Designing a minibinder against a Cytophagales polysaccharide deacetylase family protein

Exposed backbone is a demanding surface to bind, because each carbonyl or amide that is taken out of water needs a new, well-aligned partner. This site on a polysaccharide deacetylase family protein from Cytophagales offers such backbone along its loops, mixed with hydrophobic side chains and bordered by arginines. A binder has to accommodate all of them at once.

The target sequence: MNKVLYLTFDDGPIPEVTPWVLEQLAGYNAKATFFCVGENVAKYPHIAAEIVKQGHGLANHTFNHLKGWQTPVADYVQNTALCQEQLNQFPALNTSRKLFRPPYGRISPAQAAILRKEYELIMWDVLTNDYDATLSPELCLEKAVEHTVEGSIIVFHDSLKAQRNMQFALPKFLAHFTAQGYTFEVL

The starting minibinder, 67 residues long: RRKFTLSEIKDLEFVQDSSGNFIFYLETEDGSISKFYFPASSSSSFQTAFNKLLDELESEDEDEEFQ

Predicted structure:
Amino acid sequence: MNKVLYLTFDDGPIPEVTPWVLEQLAGYNAKATFFCVGENVAKYPHIAAEIVKQGHGLANHTFNHLKGWQTPVADYVQNTALCQEQLNQFPALNTSRKLFRPPYGRISPAQAAILRKEYELIMWDVLTNDYDATLSPELCLEKAVEHTVEGSIIVFHDSLKAQRNMQFALPKFLAHFTAQGYTFEVL
Amino acid sequence: RRKFTLSEIKDLEFVQDSSGNFIFYLETEDGSISKFYFPASSSSSFQTAFNKLLDELESEDEDEEFQ
Repeated sequence: MNKVLYLTFDDGPIPEVTPWVLEQLAGYNAKATFFCVGENVAKYPHIAAEIVKQGHGLANHTFNHLKGWQTPVADYVQNTALCQEQLNQFPALNTSRKLFRPPYGRISPAQAAILRKEYELIMWDVLTNDYDATLSPELCLEKAVEHTVEGSIIVFHDSLKAQRNMQFALPKFLAHFTAQGYTFEVL
Repeated sequence: RRKFTLSEIKDLEFVQDSSGNFIFYLETEDGSISKFYFPASSSSSFQTAFNKLLDELESEDEDEEFQ
């Protein structure tokens, strides 16, 4: 039994928030996987480059964070491909795995069938709900810790909406599991 | 127990409840929504259960049944 966890971050990169996450991860010698919105990669390529430089994974979260249930299959697939074009500018990972996470935790069978030909579709084991302003930061952390087990895929968001809860929870989450002998690795 | 033809499934939404259970909502083309639980099991992760669901949905000749 290996004590490994897989931290993942959706919706970045964005100024201040994403660099702050990178600092926290570095403080614990932790690695993570960032499911990026392609529009943000295009706006902030220097932050995306820093994610890769520090040994983290870049992964696909569509170009525009699409609402799949309101998007024709062909447009959804094309938007995902536009995001991948942005990510491909950072080839330092040299991996054959292409990872995709559907925005909003929603996908149609038709969208999934096409995308699975090229991508591994990654969901989660622990959804922290850090974007939910009705949760206190303390409850966000409590749920994340309670539901995490060996090998869990954990989702936080490096977004403005999640910033309050995520910035409270992430350092304490890292400290808690590091003290228990866990390591944090890329997917 | 519910039966659905693959062609009538418009959308799947995956969430986790406050107890840590994995849930999906299935929307059909007529707009109706059904709720299904993936209770936590010591034998599989949600990622594994999700992959299995997608494998089943890619079956070309099967109706899908859910609890």

Nothing here is measured in the laboratory; all structures and effects on binding come from computation.

Target residues are always labelled as such, and all others belong to the binder. At the start, the binder's first strand pairs with the target backbone, L12 with target I107 and F14 with target G105. D11 forms a salt bridge with target R106, and Q16 hydrogen-bonds to the backbone of target D125 and L127. The binder's helix sets F46, Q47 and F50 against the target loop from L121 to D125, then brings L54, D55 and E58 to target R116. Each step alters the parent sequence, meaning the best design so far, and its changes are carried forward only if it improves on that parent.

1. F14Q+Q47N gives a far poorer predicted binder. Q14 still hydrogen-bonds to target G105 but lacks the ring's packing against target M123 and W124, and nearby L12 loses its pairing with target I107. The shorter N47 gives up target L121 and I122 while reaching target W124, D125 and I153. A loosened strand may outweigh the gains along the helix, though neither change is tested alone.

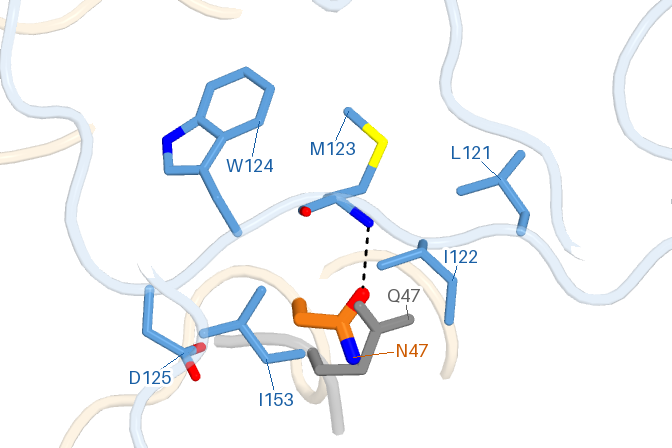
Q47N beside target L121 to D125 and I153, with the old side chain in gray, the new one in orange and target residues in blue. These views use one predicted model apiece and draw its polar contacts as dashes; a bond that most other predictions lack is treated as absent in the text.

2. With D11E+G20T, the design is a much poorer predicted binder. In the parent, D11 rests on target W69 and pairs with target R106, while G20 grazes target H147. The variant cannot be placed reliably, so any cost of lengthening the acid or replacing the flexible glycine is conjecture.

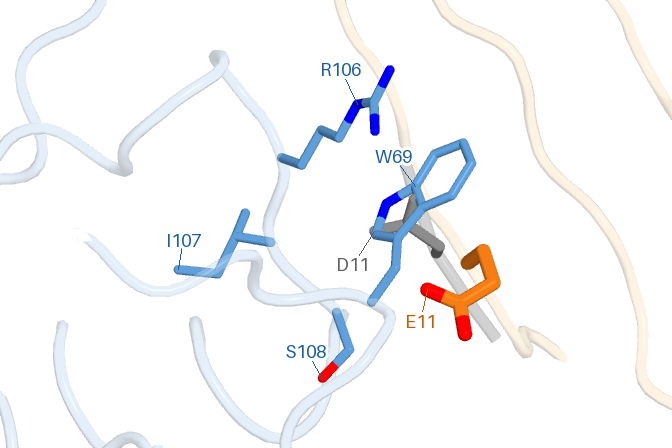
D11E with target W69, R106, I107 and S108.

3. L12I+Q47N is also a far poorer predicted binder. Both original residues hydrogen-bond to target backbone, L12 at target I107 and Q47 at target L121 and M123. No dependable bound structure emerges to show what becomes of those bonds.

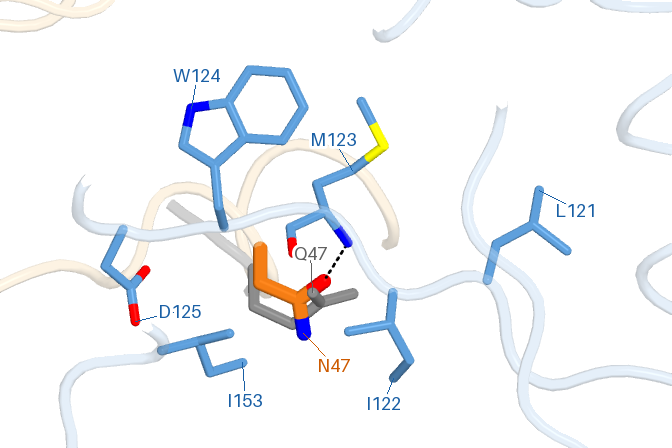
Q47N near target L121, M123, W124 and I153.

4. F46K+E58Q makes a poorer predicted binder. K46 keeps the backbone hydrogen bond to target D125 but loses the packing on target M123 and W124. Q58 reduces the salt bridge with target R116 to a hydrogen bond and leaves target A113, while L57 comes off target P109. Weaker charge pairing, or a lysine beside a hydrophobic patch, could account for the result.

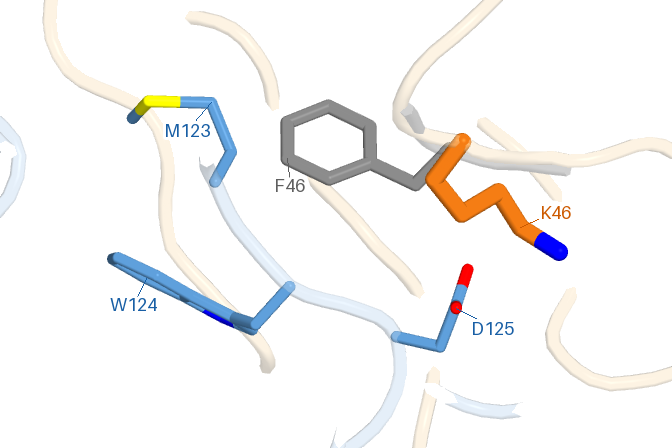
F46K alongside target M123, W124 and D125.

5. A far poorer predicted binder comes from L12I+S45T. I12 retains the backbone pairing with target I107 and adds packing on target P109, and T45, like the serine, only brushes target D125. These contacts do not explain the drop. Both new residues branch at the beta carbon, which might constrain the local backbone.

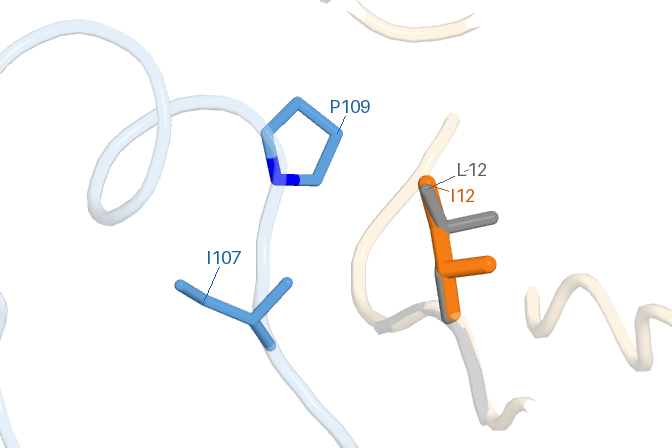
L12I with target I107 and P109.

6. Q16V+F46Y yields a much poorer predicted binder. Valine has no side-chain amide to replace the bonds from Q16 to the backbone of target D125 and L127. Tyrosine adds a hydroxyl to a ring that lies against target M123 and W124. Either could be costly, but the modelled complex is too uncertain to tell.

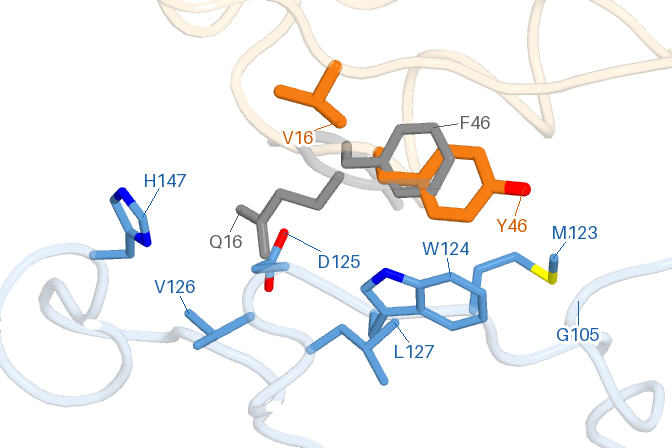
Q16V+F46Y among target G105, M123 to L127 and H147.

7. The D11E+L54Q variant is a far poorer predicted binder. It alters the acid paired with target R106 and puts a polar amide where L54 packs against target A112 and R116. Its position on the target is unresolved, as in step 2. That casts suspicion on the shared D11E without isolating it.

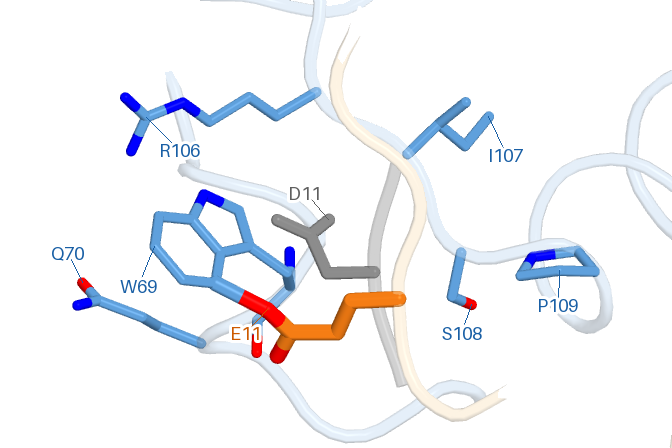
D11E near target W69, Q70 and R106 to P109.

8. F46G+Q47N gives a better predicted binder, which becomes the parent sequence. G46 gives up the ring's packing but keeps its backbone bond to target D125. N47 leaves target L121 and I122, retains the hydrogen bond to target M123, packs on target M123 and I153, and bonds through its own backbone to target W124 and D125. Elsewhere, hydrogen bonds form from G20 to target H147 and from S45 to target D125, and F50 reaches target I107. Since Q47N fares badly alongside F46 in steps 1 and 3, removing the ring may let the start of the helix settle more comfortably, although those steps carry other changes too.

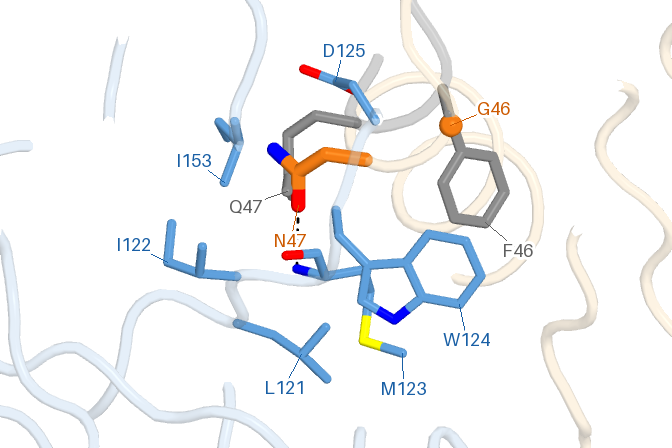
F46G+Q47N beside target L121 to D125 and I153.

9. Against the new parent, N51S+E58R is a far poorer predicted binder. N51 hydrogen-bonds to target R116 and the backbone of target L121, whereas the shorter serine scarcely reaches the arginine. R58 loses both the salt bridge to target R116 and the packing on target A113. Stripping partners from that arginine while adding a like charge nearby is a plausible cause.

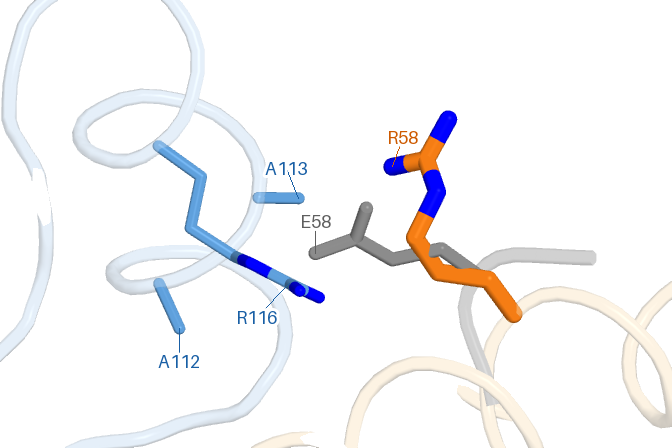
E58R with target A112, A113 and R116.

10. L12R+S45Y produces a much poorer predicted binder. R12 still touches target P109 but no longer pairs with target I107. Y45 trades the serine's bond to target D125 for packing on target V149 and a bond to the backbone of target E150. Backbone bonds from S18 to target H147 and from N51 to target R116 also disappear. The new contacts, including a salt bridge from E13 to target R106, apparently fail to compensate.

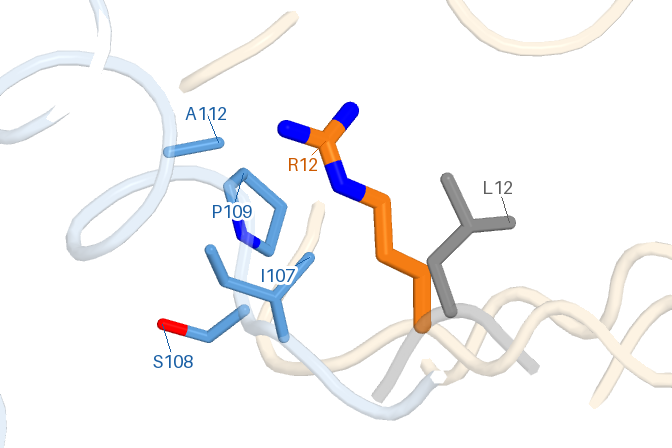
L12R near target I107, S108, P109 and A112.

11. With L12I+N51D, the result is a poorer predicted binder. I12 makes the same contacts as leucine. D51 gains a salt bridge with target R116 but loses the asparagine's hydrogen bonds, including that to the backbone of target L121. A carboxylate cannot donate to a backbone carbonyl, which may matter here, though L12I could also contribute.

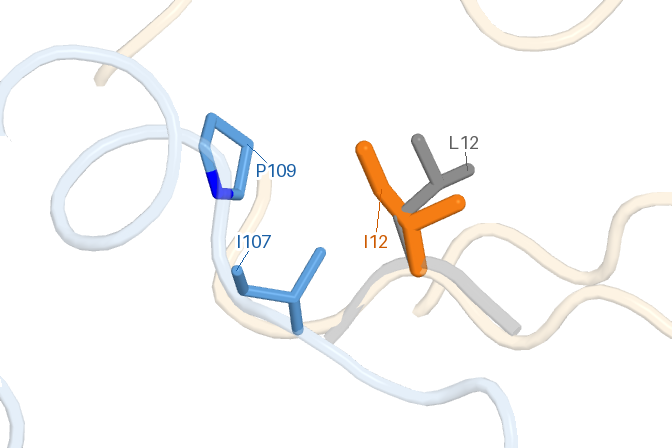
L12I beside target I107 and P109.

12. I9V+F14Q is a better predicted binder, and both changes join F46G+Q47N in the parent sequence. V9 packs on target P109 as isoleucine does. Q14 preserves the pairing with target G105 and the packing on target M123 and W124, and adds a hydrogen bond to the backbone of target W124. F22 also gains contact with that tryptophan. Glutamine may suit this spot by covering hydrophobic surface while satisfying exposed backbone. The design differs from that of step 1 only by I9V and F46G, so the surroundings of Q14 and N47 appear to matter greatly.

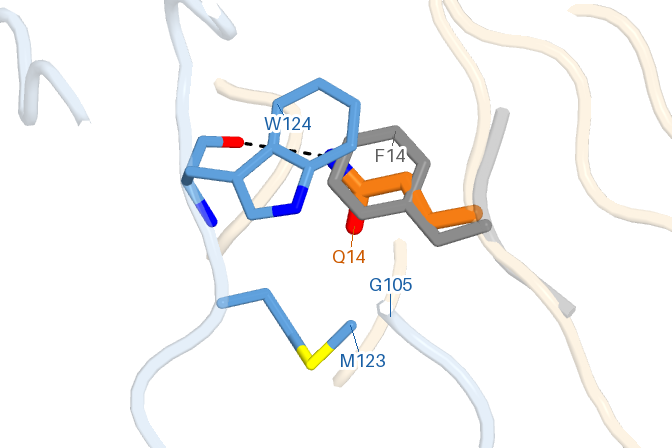
F14Q with target G105, M123 and W124.

13. F22L+N51D makes a far poorer predicted binder than this parent. L22 holds target W124 but loses target D125, and D51 again exchanges the bond to target L121 for a salt bridge with target R116. N47 also loses its backbone pairing with target W124, and D11 its packing on target W69 and R106, suggesting a shift across the interface.

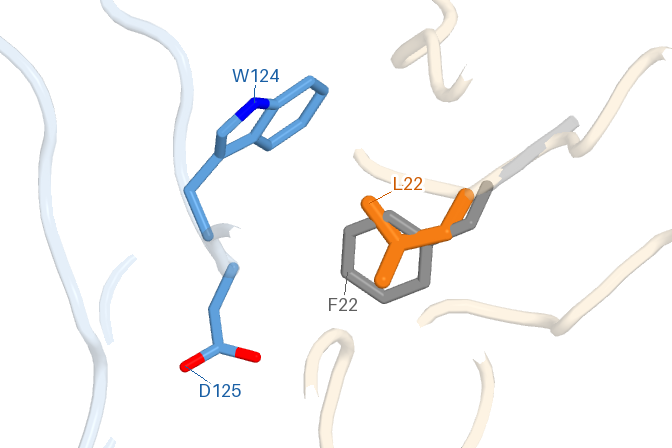
F22L next to target W124 and D125.

14. A poorer predicted binder follows from R2E+V15D. Position 2 has no stable target contact with either residue. V15 skims target W124, and D15 skims target W124 and L127. E13 gains a salt bridge with target R106 as D11 leaves target W69. The contacts offer no clear explanation, although aspartate is generally less suited to a strand than valine.

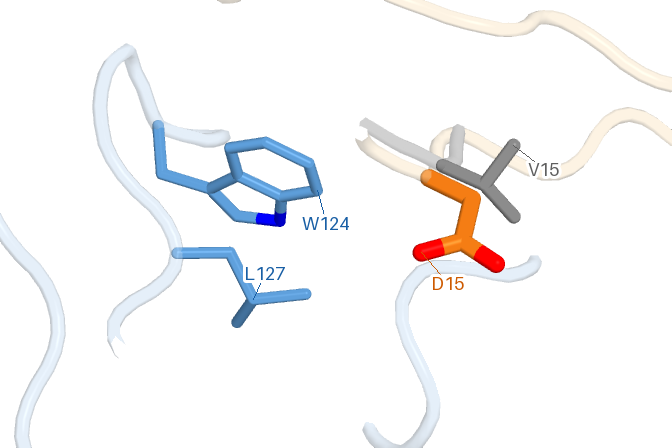
V15D with target W124 and L127.

15. S45T+N51D is likewise a poorer predicted binder. T45 bonds to target D125 through its backbone, where serine uses its side chain. D51 once more pairs with target R116 and lets go of target L121. All three designs with N51D fall behind their parents, which suggests that the amide is worth more than the charge, though another change always accompanies it.

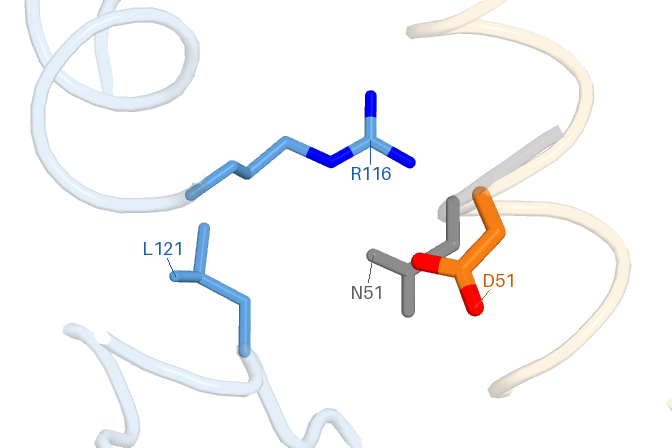
N51D near target R116 and L121.

16. D11N+L54F leaves the design a much poorer predicted binder. Neutral N11 loses the salt bridge with target R106 and barely meets the surrounding surface, including target W69. F54 keeps the leucine's contacts with target P109, A112 and R116 and adds target A113, which E58 loses. The missing charge is a likely cost, and the larger ring may crowd its neighbours.

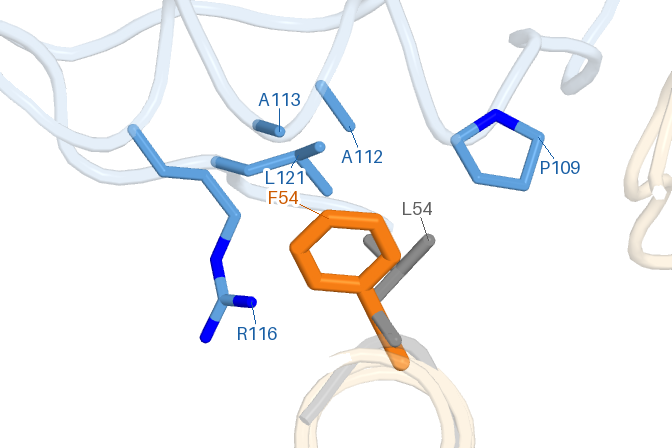
L54F among target P109, A112, A113, R116 and L121.

17. F22L+F50L gives a poorer predicted binder. L22 this time retains both target W124 and D125, while L50 holds target L121 and M123 but falls short of target I107. N47 gains target I122 yet loses its pairing with target W124, S45 loses its bond to target D125, and D11 leaves target W69. The aromatic rings may help hold these other contacts in register.

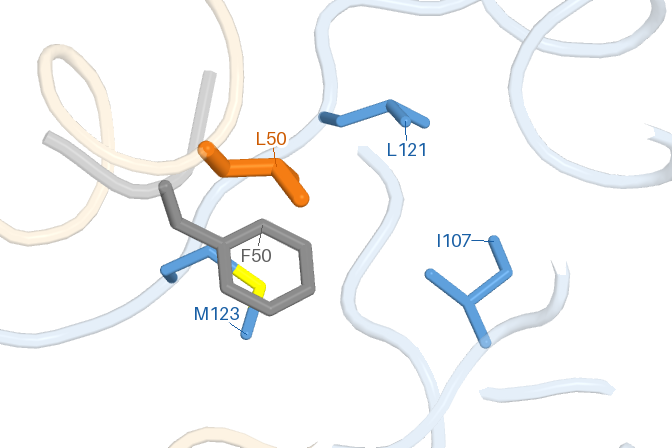
F50L with target I107, L121 and M123.

18. The F22G+F50M variant is a poorer predicted binder. G22 has no lasting target contact, and M50 keeps target M123 while losing target I107 and L121. N47 and N51 pick up contacts, but the N47 pairing with target W124 and the D11 packing on target W69 and R106 are gone. Reduced hydrophobic coverage is again a reasonable inference.

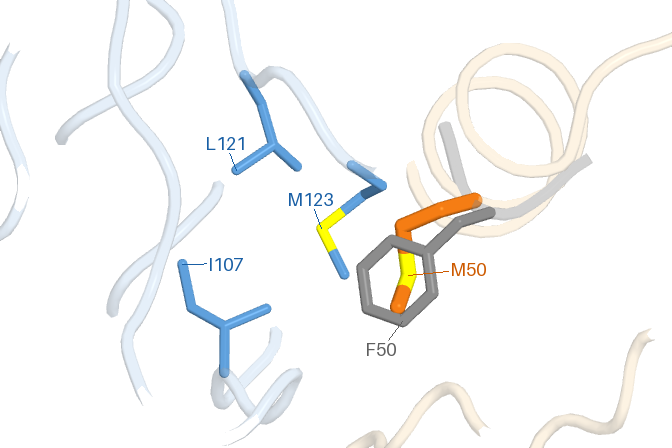
F50M beside target I107, L121 and M123.

The best design overall is that of step 12, which carries I9V+F14Q+F46G+Q47N. It is a far better predicted binder than the start, and its interface is modelled with confidence.

Its sequence: RRKFTLSEVKDLEQVQDSSGNFIFYLETEDGSISKFYFPASSSSSGNTAFNKLLDELESEDEDEEFQ

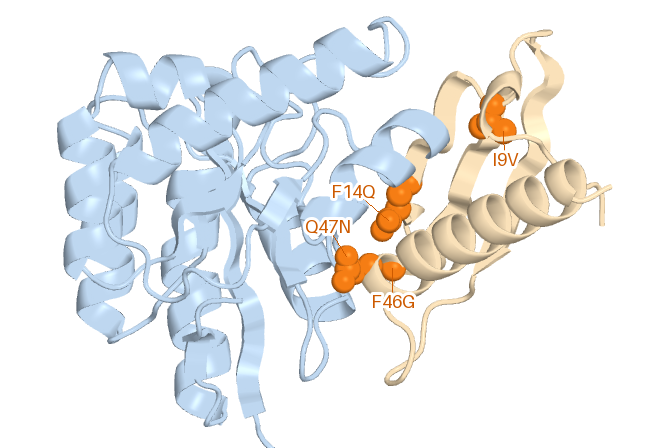
The whole final complex, with the target in pale blue, the binder in pale orange and the side chains that differ from the start as orange spheres.

The predictions favor a binder that satisfies the target's exposed backbone from both a strand and a helix. On the strand, L12 and Q14 pair with target I107 and G105, and the amides of Q14 and Q16 reach the backbone of target W124, D125 and L127. Around the start of the helix, the favored combination is a small hydroxyl at 45, glycine at 46 and a short amide at 47, lying against target M123 to D125. Another amide at 51 links target L121 and R116.

Around these bonds, the predictions favor aromatic rings at 22 and 50, and aliphatic side chains at 9, 54 and 57 against target P109. Acids face the arginines, with D11 at target R106 and D55 and E58 at target R116.

Designs are predicted to fare worse when they lengthen or neutralize D11, remove the acid at 58, put aspartate or serine at 51, replace L12 or S45, or give up the rings at 22 and 50. Because every step makes two changes, these preferences are inferred from combinations. Q14 and N47 in particular are favored only in designs that also have G46, so the predictions support keeping them together.